# Side-chain changes in a nanobody designed against Cadherin-related family member 1

The target was a cadherin domain of human Cadherin-related family member 1.

Target sequence: DSLYYVARIPENAPGGSSVVAVTAVDPDTGPWGEVKYSTYGTGADLFLIHPSTGLIYTQPWASLDAEATARYNFYVKAEDMEGKYSVAEVFITLLDVNDHPPQF

Starting nanobody sequence: EVQLQASGGGFVQPGGSLRLSCAASGSTSNILYMGWFRQAPGKEREFVSAINSKDGGSSYYADSVKGRFTISRDNSKNTVYLQMNSLRAEDTATYYCAPTLFDRSGGPYMYWGQGTQVTVSS

Predicted structure:
């Protein structure tokens, strides 16, 4: 677990590609306590988070283009059963893909 | 195990309106997003709109439909709606709804139902 997370993915990553995992631990119940993850912020539109595991993926329908938008940031909220929560920030950079074949 | 019923298509004049419905049944508790996609003959299927099934209804739109289409949901009926206003001939297509789910390995996937035809012509 961290206050922020950083990831880099290729701009041509298929929809549904894994990006980064976030982890929050409820200090009252430890790692076995139930925490639900969600995202918010305008940068989150092309990503989704598994509500139980904290794994972040590109949306299955997402079309990423580093020339249009090379960086995204958004928030992840981790919430316990009592509604107490913490927030971390995620920063994602798209990498420009080099498709040139090697020459002989 | 999710079954989808898309309906509400029809024939409409330019400038008109239609409301599409997508009813989901079966194992719906794992649905994260419901999306609308469309496919015109000879073209690739394209994203239209999506709504988050778990939060207060955060919604997303393709640029070509922003301001004209509105997605909404009724969780008591497991139904998502697409209100389509100011329809244009370029909106003619078969419209599909598709949920986004996580499989047992944790990866996201989409599931396609049957489509409903929307025809916009004068």
């Amino acid at each position: 677990d961290s206050l922020y997370y950083v990831a880099r993915i290729p701009e041509n990553a298929p929809g549904g590609s894994s990006v980064v995992a976030v982890t929050a631990v409820d200090p009252d119940t430890g790692p076995w306590g139930e925490v639900k993850y969600s995202t918010y912020g305008t940068g989150a539109d092309l990503f989704l988070i598994h509500p139980s595991t904290g794994l972040i993926y590109t949306q299955p329908w997402a079309s990423l283009d580093a020339e249009a938008t090379a960086r995204y940031n958004f928030y992840v909220k981790a919430e316990d059963m009592e509604g107490k929560y913490s927030v971390a920030e995620v920063f994602i950079t798209l990498l420009d893909v080099n498709d040139h074949p090697p020459q002989f | 195990e999710v079954q989808l019923q898309a309906s509400g298509g029809g024939f409409v004049q330019p400038g008109g309106s239609l409301r599409l419905s997508c009813a989901a049944s079966g194992s719906t508790s794992n649905i994260l997003y419901m999306g609308w996609f469309r496919q015109a003959p000879g073209k690739e299927r394209e994203f239209v709109s999506a709504i988050n099934s778990k939060d207060g209804g955060s919604s997303y739109y393709a640029d070509s439909v922003k301001g004209r289409f509105t997605i909404s949901r009724d969780n008591s009926k497991n139904t998502v709606y697409l209100q389509m206003n100011s329809l244009r001939a370029e909106d003619t297509a078969t419209y599909y709804c598709a949920p986004t789910l996580f499989d047992r390995s944790g990866g996201p996937y989409m599931y396609w139902g049957q489509g409903t035809q929307v025809t916009v012509s004068s």

All structures, and the direction of every change in binding, were predicted by computation and were not checked by measurement.

Trial 1. The change Pro108→His was made in the binder's CDR3 loop, where the proline lay against the target's Gly16, Tyr57 and Pro60. By the score, the variant was far inferior to the starting design, which remained the reference (the best design so far). It could not be placed on the target with confidence. The larger, polar histidine may have fitted poorly where the compact proline had been.

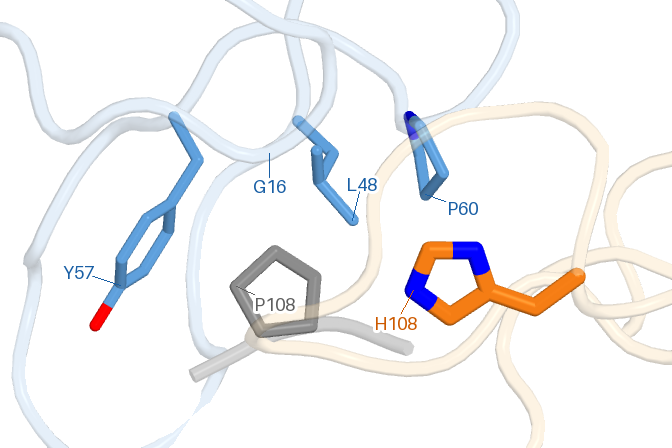
Pro108→His laid onto the reference pose near target Gly16, Leu48, Tyr57 and Pro60, with the old side chain gray, the new one orange and target residues blue. Throughout, dashed lines are the polar contacts of just the one model drawn; a bond that most other predictions lack is treated as absent in the text.

Trial 2. Pro108→Gln put a flexible amide in place of the same ring, beside target Gly16, Tyr57 and Pro60. This was expected to reduce affinity greatly, and no reliable binding arrangement emerged. Proline both restricts the backbone and offers a small nonpolar surface. Neither histidine nor glutamine does the same, so losing either property could explain both results.

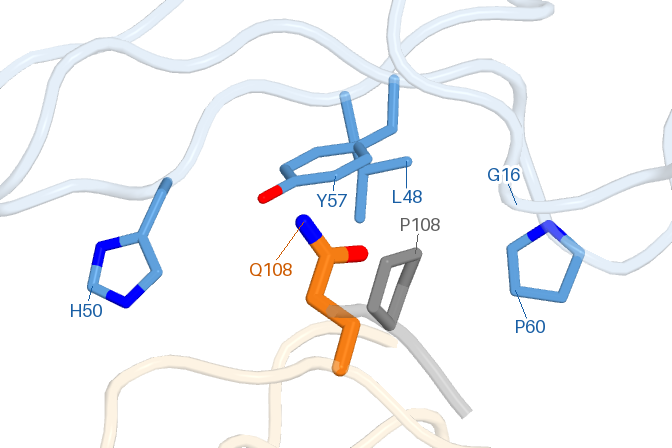
Pro108→Gln laid onto the reference pose, with target Gly16, Leu48, His50, Tyr57 and Pro60.

Trial 3. In CDR1, Leu32→His replaced a side chain that only grazed target Leu48. The variant was superior by the score and became the reference. His32 rested against target Pro51, while binder Tyr33 gained contact with target Leu48 and binder Phe102 lost contact with target Ile49. Flat aromatic rings often sit well against proline, which may account for the gain.

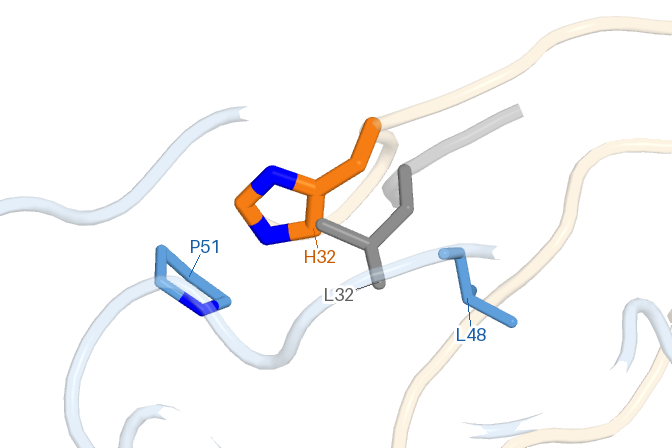
Leu32→His beside target Leu48 and Pro51.

Trial 4. Phe102→His altered a CDR3 residue whose ring spanned target Leu48, His50, Pro51 and Tyr57. A large reduction in affinity was expected, and the change was dropped. The modelled complex was too uncertain for its contacts to be read. Histidine is aromatic but smaller and more polar than phenylalanine, so a ring alone was apparently not enough for this patch.

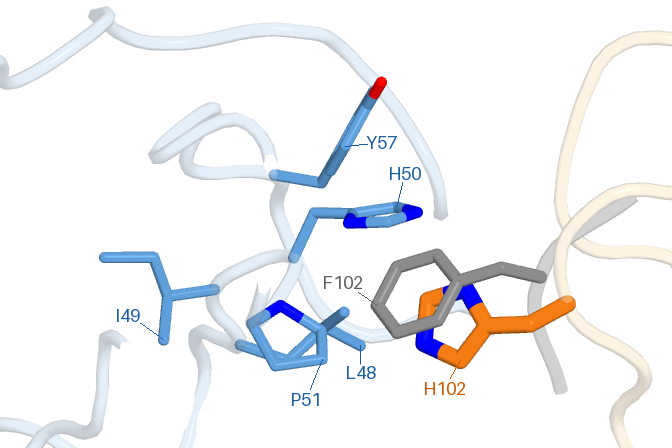
Phe102→His among target Leu48, Ile49, His50, Pro51 and Tyr57.

Trial 5. Thr100→Ser removed a methyl group from a CDR3 residue that touched target Pro60. The result was inferior to the reference by the score. Ser100 kept that contact, reached target Leu48 and formed hydrogen bonds to target Gln59 and Trp61. Binder Tyr33 and Phe102 also gained contacts, but binder His32 left target Pro51. That loss, or the missing methyl, may have outweighed the additions: a new hydrogen bond often brings little, because both partners must give up bonds to water.

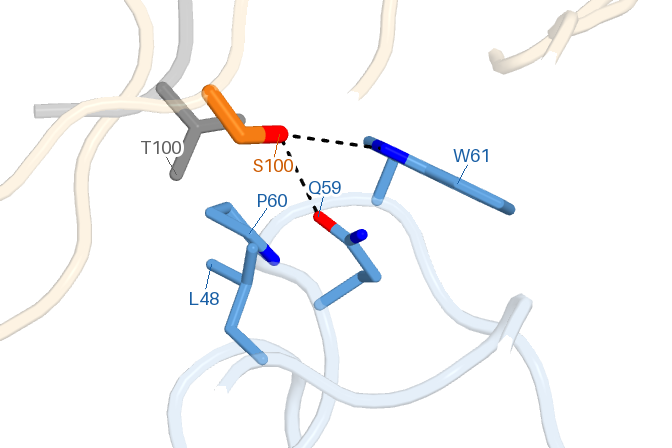
Thr100→Ser with target Leu48, Gln59, Pro60 and Trp61.

Trial 6. Tyr33→Phe took the hydroxyl off a CDR1 ring that leaned on target Leu48. The change was expected to reduce affinity and was not kept. Phe33 lay against target Gln59 instead. The hydroxyl may have helped to orient the ring, although it made no evident hydrogen bond to the target in this reference.

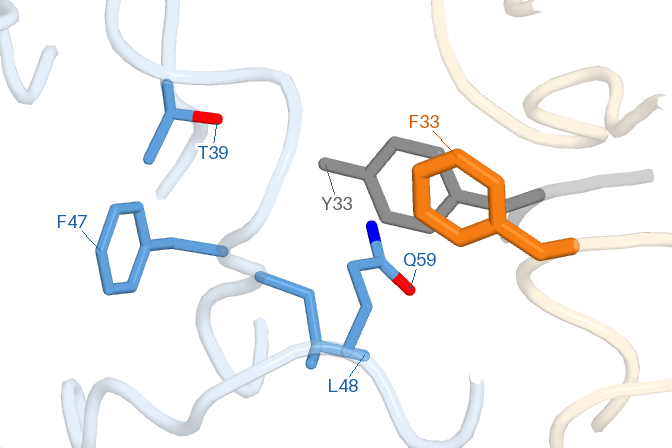
Tyr33→Phe near target Thr39, Phe47, Leu48 and Gln59.

Trial 7. Tyr109→Gly removed a CDR3 side chain that made only glancing contact with target Pro60. By the score this variant was far inferior, and its position on the target was uncertain. So slight a contact does not explain so large an effect. The tyrosine may have supported the loop from within the nanobody, or glycine may have left the backbone too mobile.

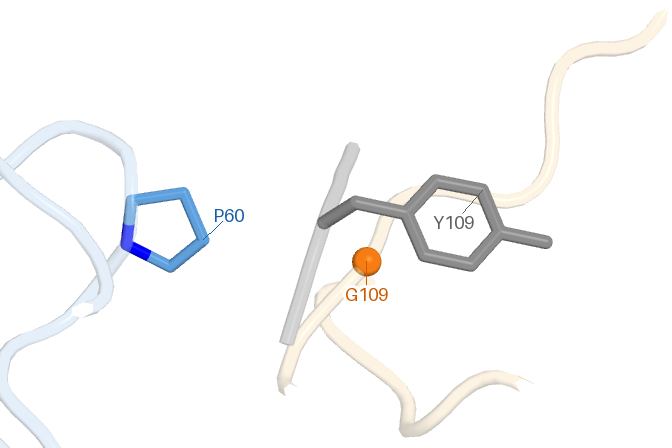
Tyr109→Gly beside target Pro60.

Trial 8. Met110→Trp enlarged a CDR3 residue that sat against target Pro60 and Trp61. Affinity was expected to be sharply reduced, and the reference stood. No dependable model of the complex was obtained. Methionine can bend to follow a surface, whereas the rigid double ring of tryptophan probably needed more room than this site offered.

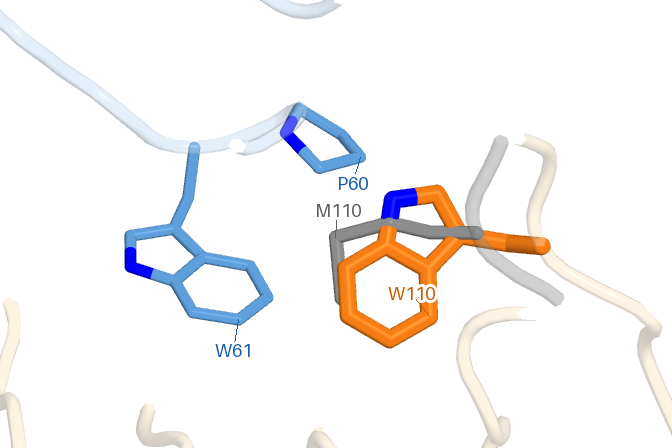
Met110→Trp with target Pro60 and Trp61.

Trial 9. Phe102→Thr exchanged the ring covering target Leu48, His50, Pro51 and Tyr57 for a short, polar side chain. The variant proved inferior by the score. Thr102 reached only His50 of that group. Binder Asp103 gained a backbone hydrogen bond to the same histidine and binder His32 met target Leu48, but the losses included the backbone hydrogen bond from binder Gly106 to target Tyr57. Threonine was probably too small to span the patch.

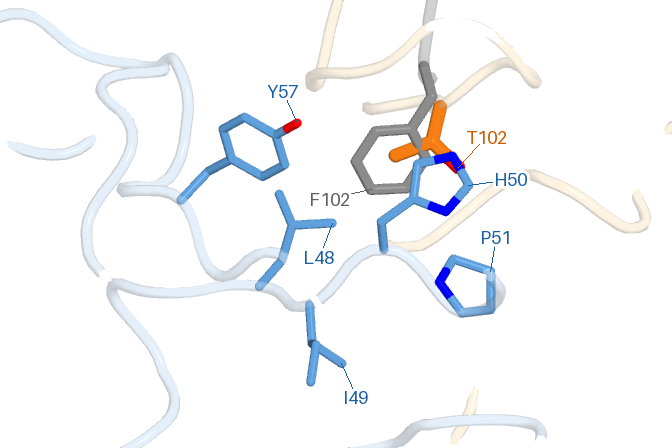
Phe102→Thr among target Leu48, Ile49, His50, Pro51 and Tyr57.

Trial 10. With Phe102→Met, a flexible nonpolar chain replaced the ring on target Leu48, His50, Pro51 and Tyr57. Reduced affinity was expected, so phenylalanine stayed. Met102 kept three of those partners and traded Pro51 for Ile49. Binder Asp103 and Arg104 made backbone hydrogen bonds to target His50, while binder Gly106 lost its bond to target Tyr57. Similar coverage did not give a similar result, suggesting that the ring's flat, rigid shape mattered as well as its hydrophobicity.

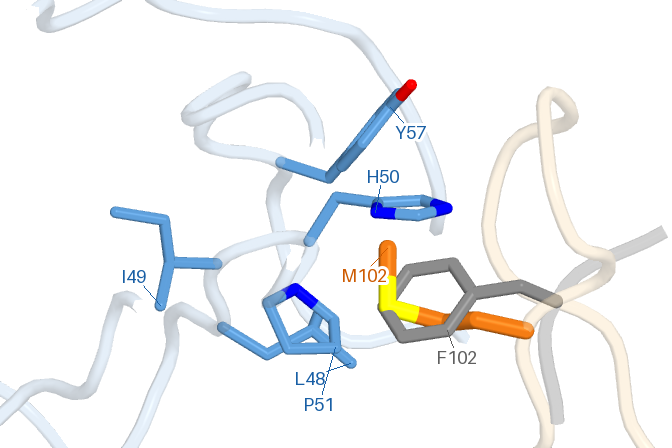
Phe102→Met with target Leu48, Ile49, His50, Pro51 and Tyr57.

Trial 11. Met110→Leu placed a branched side chain of similar volume where methionine met target Pro60 and Trp61. This change was expected to enhance affinity, and it joined His32 in the new reference. Leu110 contacted only Pro60, so added contact was not the explanation. Leucine has fewer rotatable bonds than methionine and may have given up less freedom on binding, while staying nonpolar and avoiding the bulk of tryptophan.

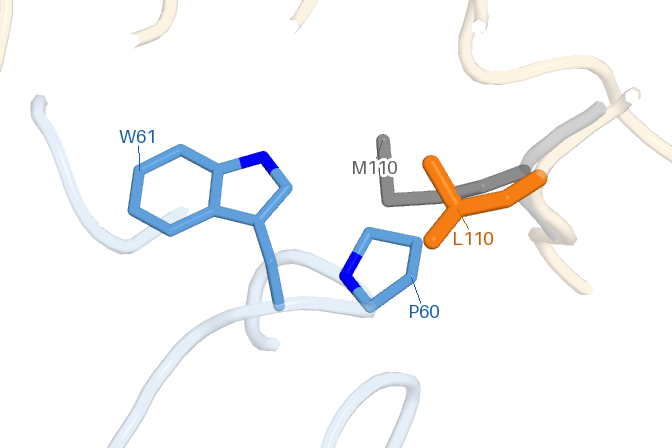
Met110→Leu beside target Pro60 and Trp61.

Trial 12. In CDR2, Lys54→Phe replaced a positively charged residue that just brushed target Ser38. Superior by the score, the variant became the reference, now carrying His32, Phe54 and Leu110. Phe54 settled against Ser38, and the neighbouring binder Asp55 formed a salt bridge with target Lys77. The ring probably offered a better packing surface, and removing a positive charge may also have made it easier for the target's lysine to approach.

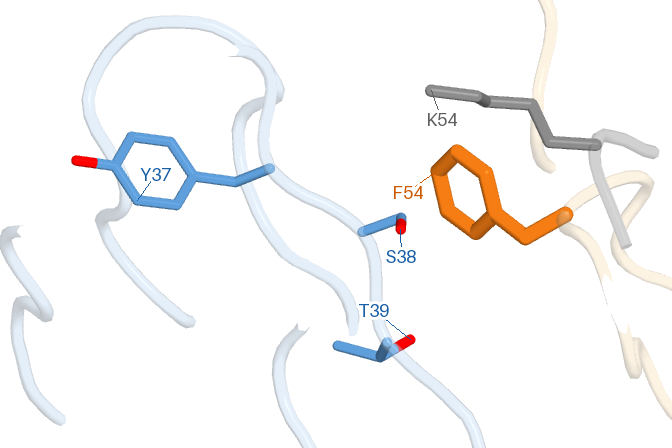
Lys54→Phe near target Tyr37, Ser38 and Thr39.

Trial 13. Tyr33→Trp enlarged the CDR1 ring, which in this reference touched target Leu48 and hydrogen-bonded to the backbone of target Ile49. The variant was inferior by the score and was set aside. Trp33 lay against target Asp45 and Gln59 instead, and the salt bridge to target Lys77 disappeared. Both phenylalanine and tryptophan had now left Leu48, consistent with the tyrosine hydroxyl helping to hold the ring in place.

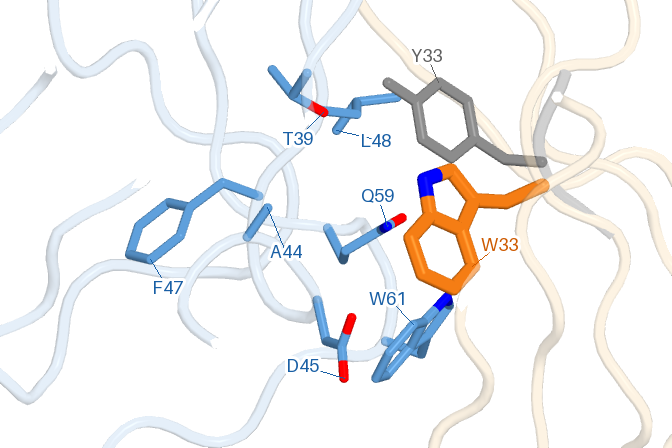
Tyr33→Trp with nearby target residues, including Asp45, Leu48, Gln59 and Trp61.

Trial 14. Gly107→Val added a side chain at a CDR3 position that scarcely reached target Tyr57. Expected affinity was essentially unchanged, and the reference kept its glycine. Val107 had the same marginal contact. The position seemed to have room for a side chain but little for it to grip.

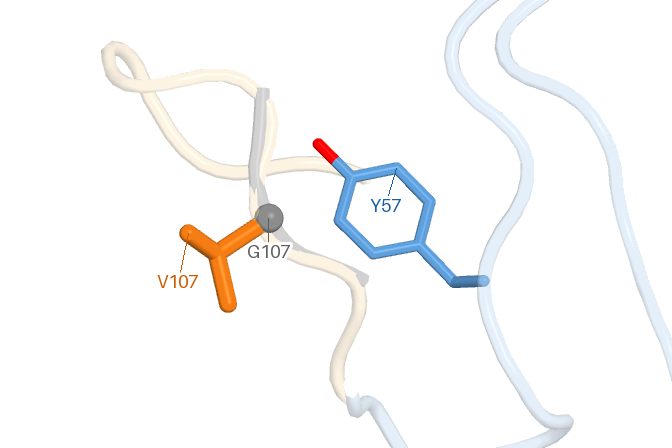
Gly107→Val beside target Tyr57.

Trial 15. Leu110→Asn swapped the CDR3 leucine resting on target Pro60 for a polar residue of similar shape. The score placed this variant as far inferior to the reference. Asn110 only skimmed target Pro60 and Trp61, and although binder Pro108 gained contact with Pro60, the salt bridge to target Lys77 was lost. An amide is costly to strip of water beside a nonpolar surface. Taken with the tryptophan result, this pointed to a need for a medium-sized hydrophobic residue.

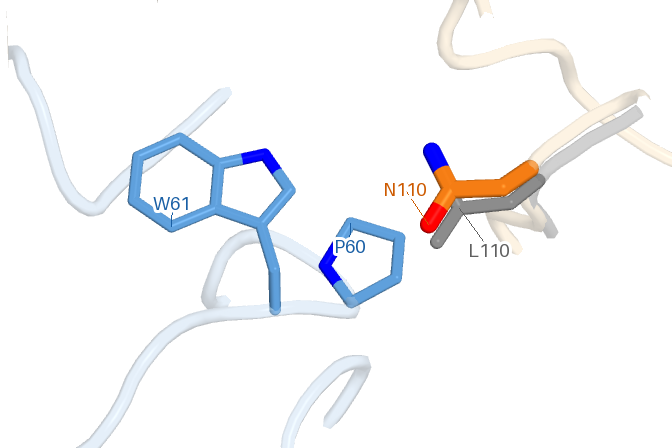
Leu110→Asn with target Pro60 and Trp61.

Trial 16. Phe102→Val put a small, branched hydrocarbon in place of the ring that bridged target Leu48, His50, Pro51 and Tyr57. It was expected to reduce affinity substantially. Val102 retained only His50. Binder Tyr33 left target Leu48 and Ile49 to contact and hydrogen-bond with target Asp45, and the salt bridge to target Lys77 broke. Like threonine, valine apparently lacked the reach for this patch, despite being nonpolar.

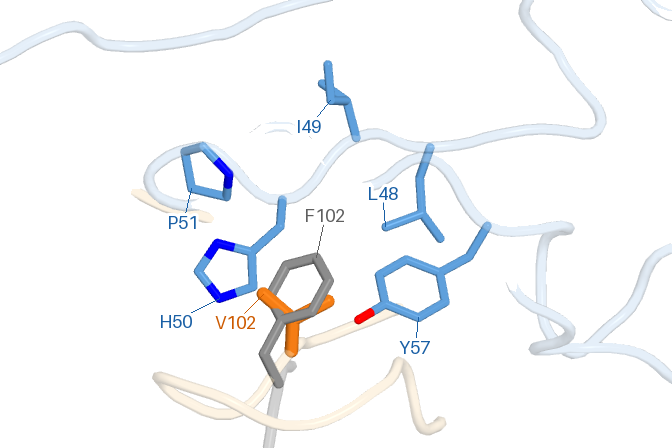
Phe102→Val among target Leu48, Ile49, His50, Pro51 and Tyr57.

Trial 17. Ser59→Arg introduced a long, positive side chain in CDR2, where serine lightly touched target Asp45. By the score the result was inferior. Arg59 found no stable partner on the target, and three interactions vanished: the salt bridge to target Lys77, the hydrogen bond from binder Ser58 to target Asp45, and the contact of binder Tyr60 with target Leu46. A nearby opposite charge did not guarantee a pairing, and the bulky arginine may instead have displaced its neighbours.

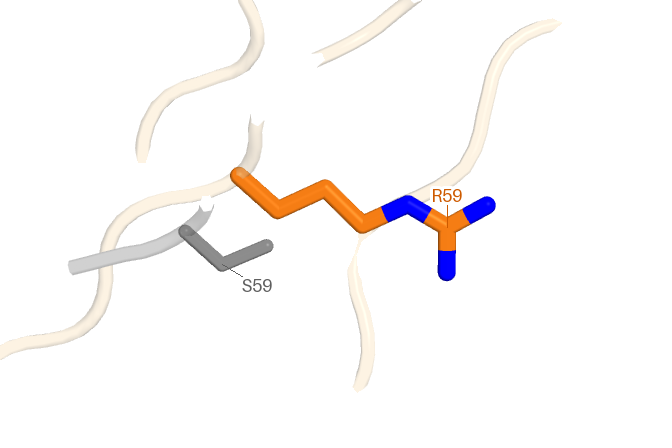
Ser59→Arg, with no target residue close enough to be drawn.

Trial 18. Gly106→Leu changed the CDR3 residue whose backbone hydrogen-bonded to target Tyr57. Greatly reduced affinity was expected, and glycine was retained. Leu106 made no lasting contact with the target, and the salt bridge to target Lys77 was also lost. Glycine can adopt backbone angles that strain other residues, and the loop may have needed that freedom to present its backbone to Tyr57.

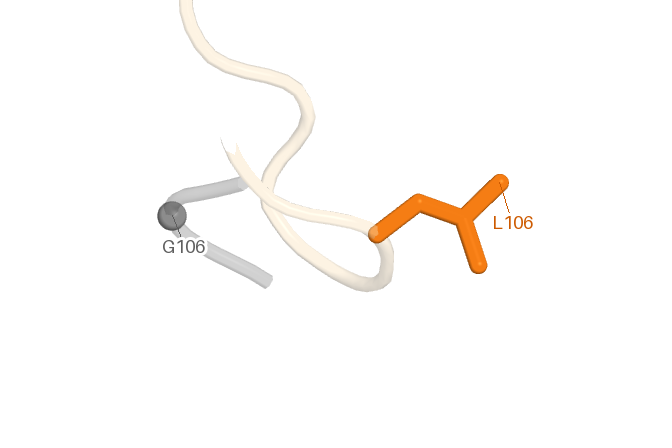
Gly106→Leu, with the reference binder laid onto the new pose and no target residue near enough to be drawn.

Trial 19. Phe102→Thr was repeated, now in the reference containing Phe54 and Leu110, where the ring still covered target Leu48, His50, Pro51 and Tyr57. This time the variant was far inferior by the score. As before, Thr102 touched only His50, to which binder Asp103 gained a backbone hydrogen bond. Binder Pro108 picked up target Pro60, but binder Tyr33 lost target Leu48 and Ile49, and binder Phe54 left target Ser38. The penalty may have been larger than in trial 9 because contacts acquired since then also depended on Phe102 seating the binder.

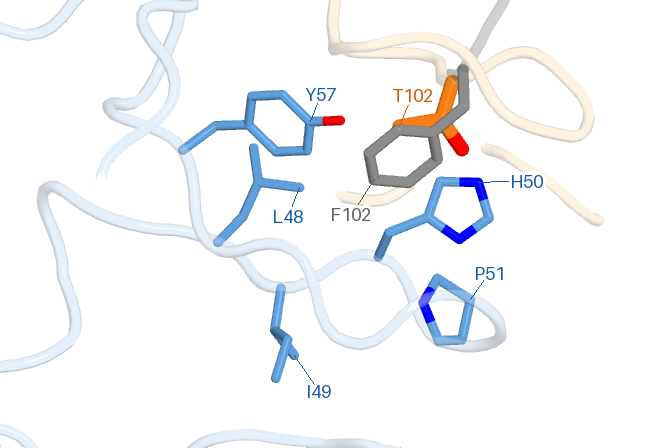
Phe102→Thr with target Leu48, Ile49, His50, Pro51 and Tyr57.

The best design overall was the reference established in trial 12, which combined Leu32→His, Lys54→Phe and Met110→Leu. It was far superior to the starting design by the score, although its interface was predicted with only moderate confidence.

Final nanobody sequence: EVQLQASGGGFVQPGGSLRLSCAASGSTSNIHYMGWFRQAPGKEREFVSAINSFDGGSSYYADSVKGRFTISRDNSKNTVYLQMNSLRAEDTATYYCAPTLFDRSGGPYLYWGQGTQVTVSS

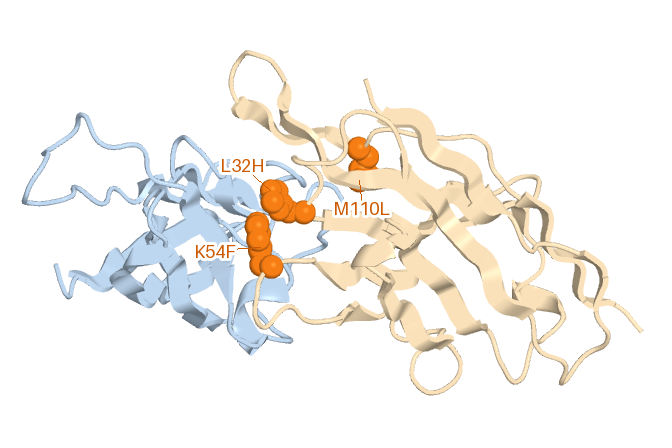
The whole final complex, with the target pale blue, the binder pale orange and the side chains that differ from the start as orange spheres.

Against this target, the predictions favored a largely nonpolar CDR3 surface. Binder position 102 did best with phenylalanine, spanning target Leu48, His50, Pro51 and Tyr57. Proline was preferred at 108, where it finally lay against target Gly16, Leu48 and Tyr57, and glycine at 106, for its backbone bond to Tyr57. Target Pro60 was best met by threonine at 100 and a medium-sized hydrophobic residue, leucine, at 110.

Around that core, the predictions favored binder histidine at 32, tyrosine at 33 against target Leu48 and the Ile49 backbone, and phenylalanine at 54 against target Ser38. Polar links ran from binder Asp55 to target Lys77 and from binder Ser58 to target Asp45. Binder Phe37, Phe47, Ala50 and Tyr60 gathered around target Trp61. These last six binder positions were never varied, so their preferences remained untested.

The predictions argued against shrinking binder position 102 or making it polar or flexible, against a bulky or polar residue at 110, and against arginine at 59. They also disfavored the replacements tried for Gly106, Pro108 and Tyr109, which probably shaped the binder's loop. Extra hydrogen bonds did not by themselves improve a design when they came at the expense of existing packing.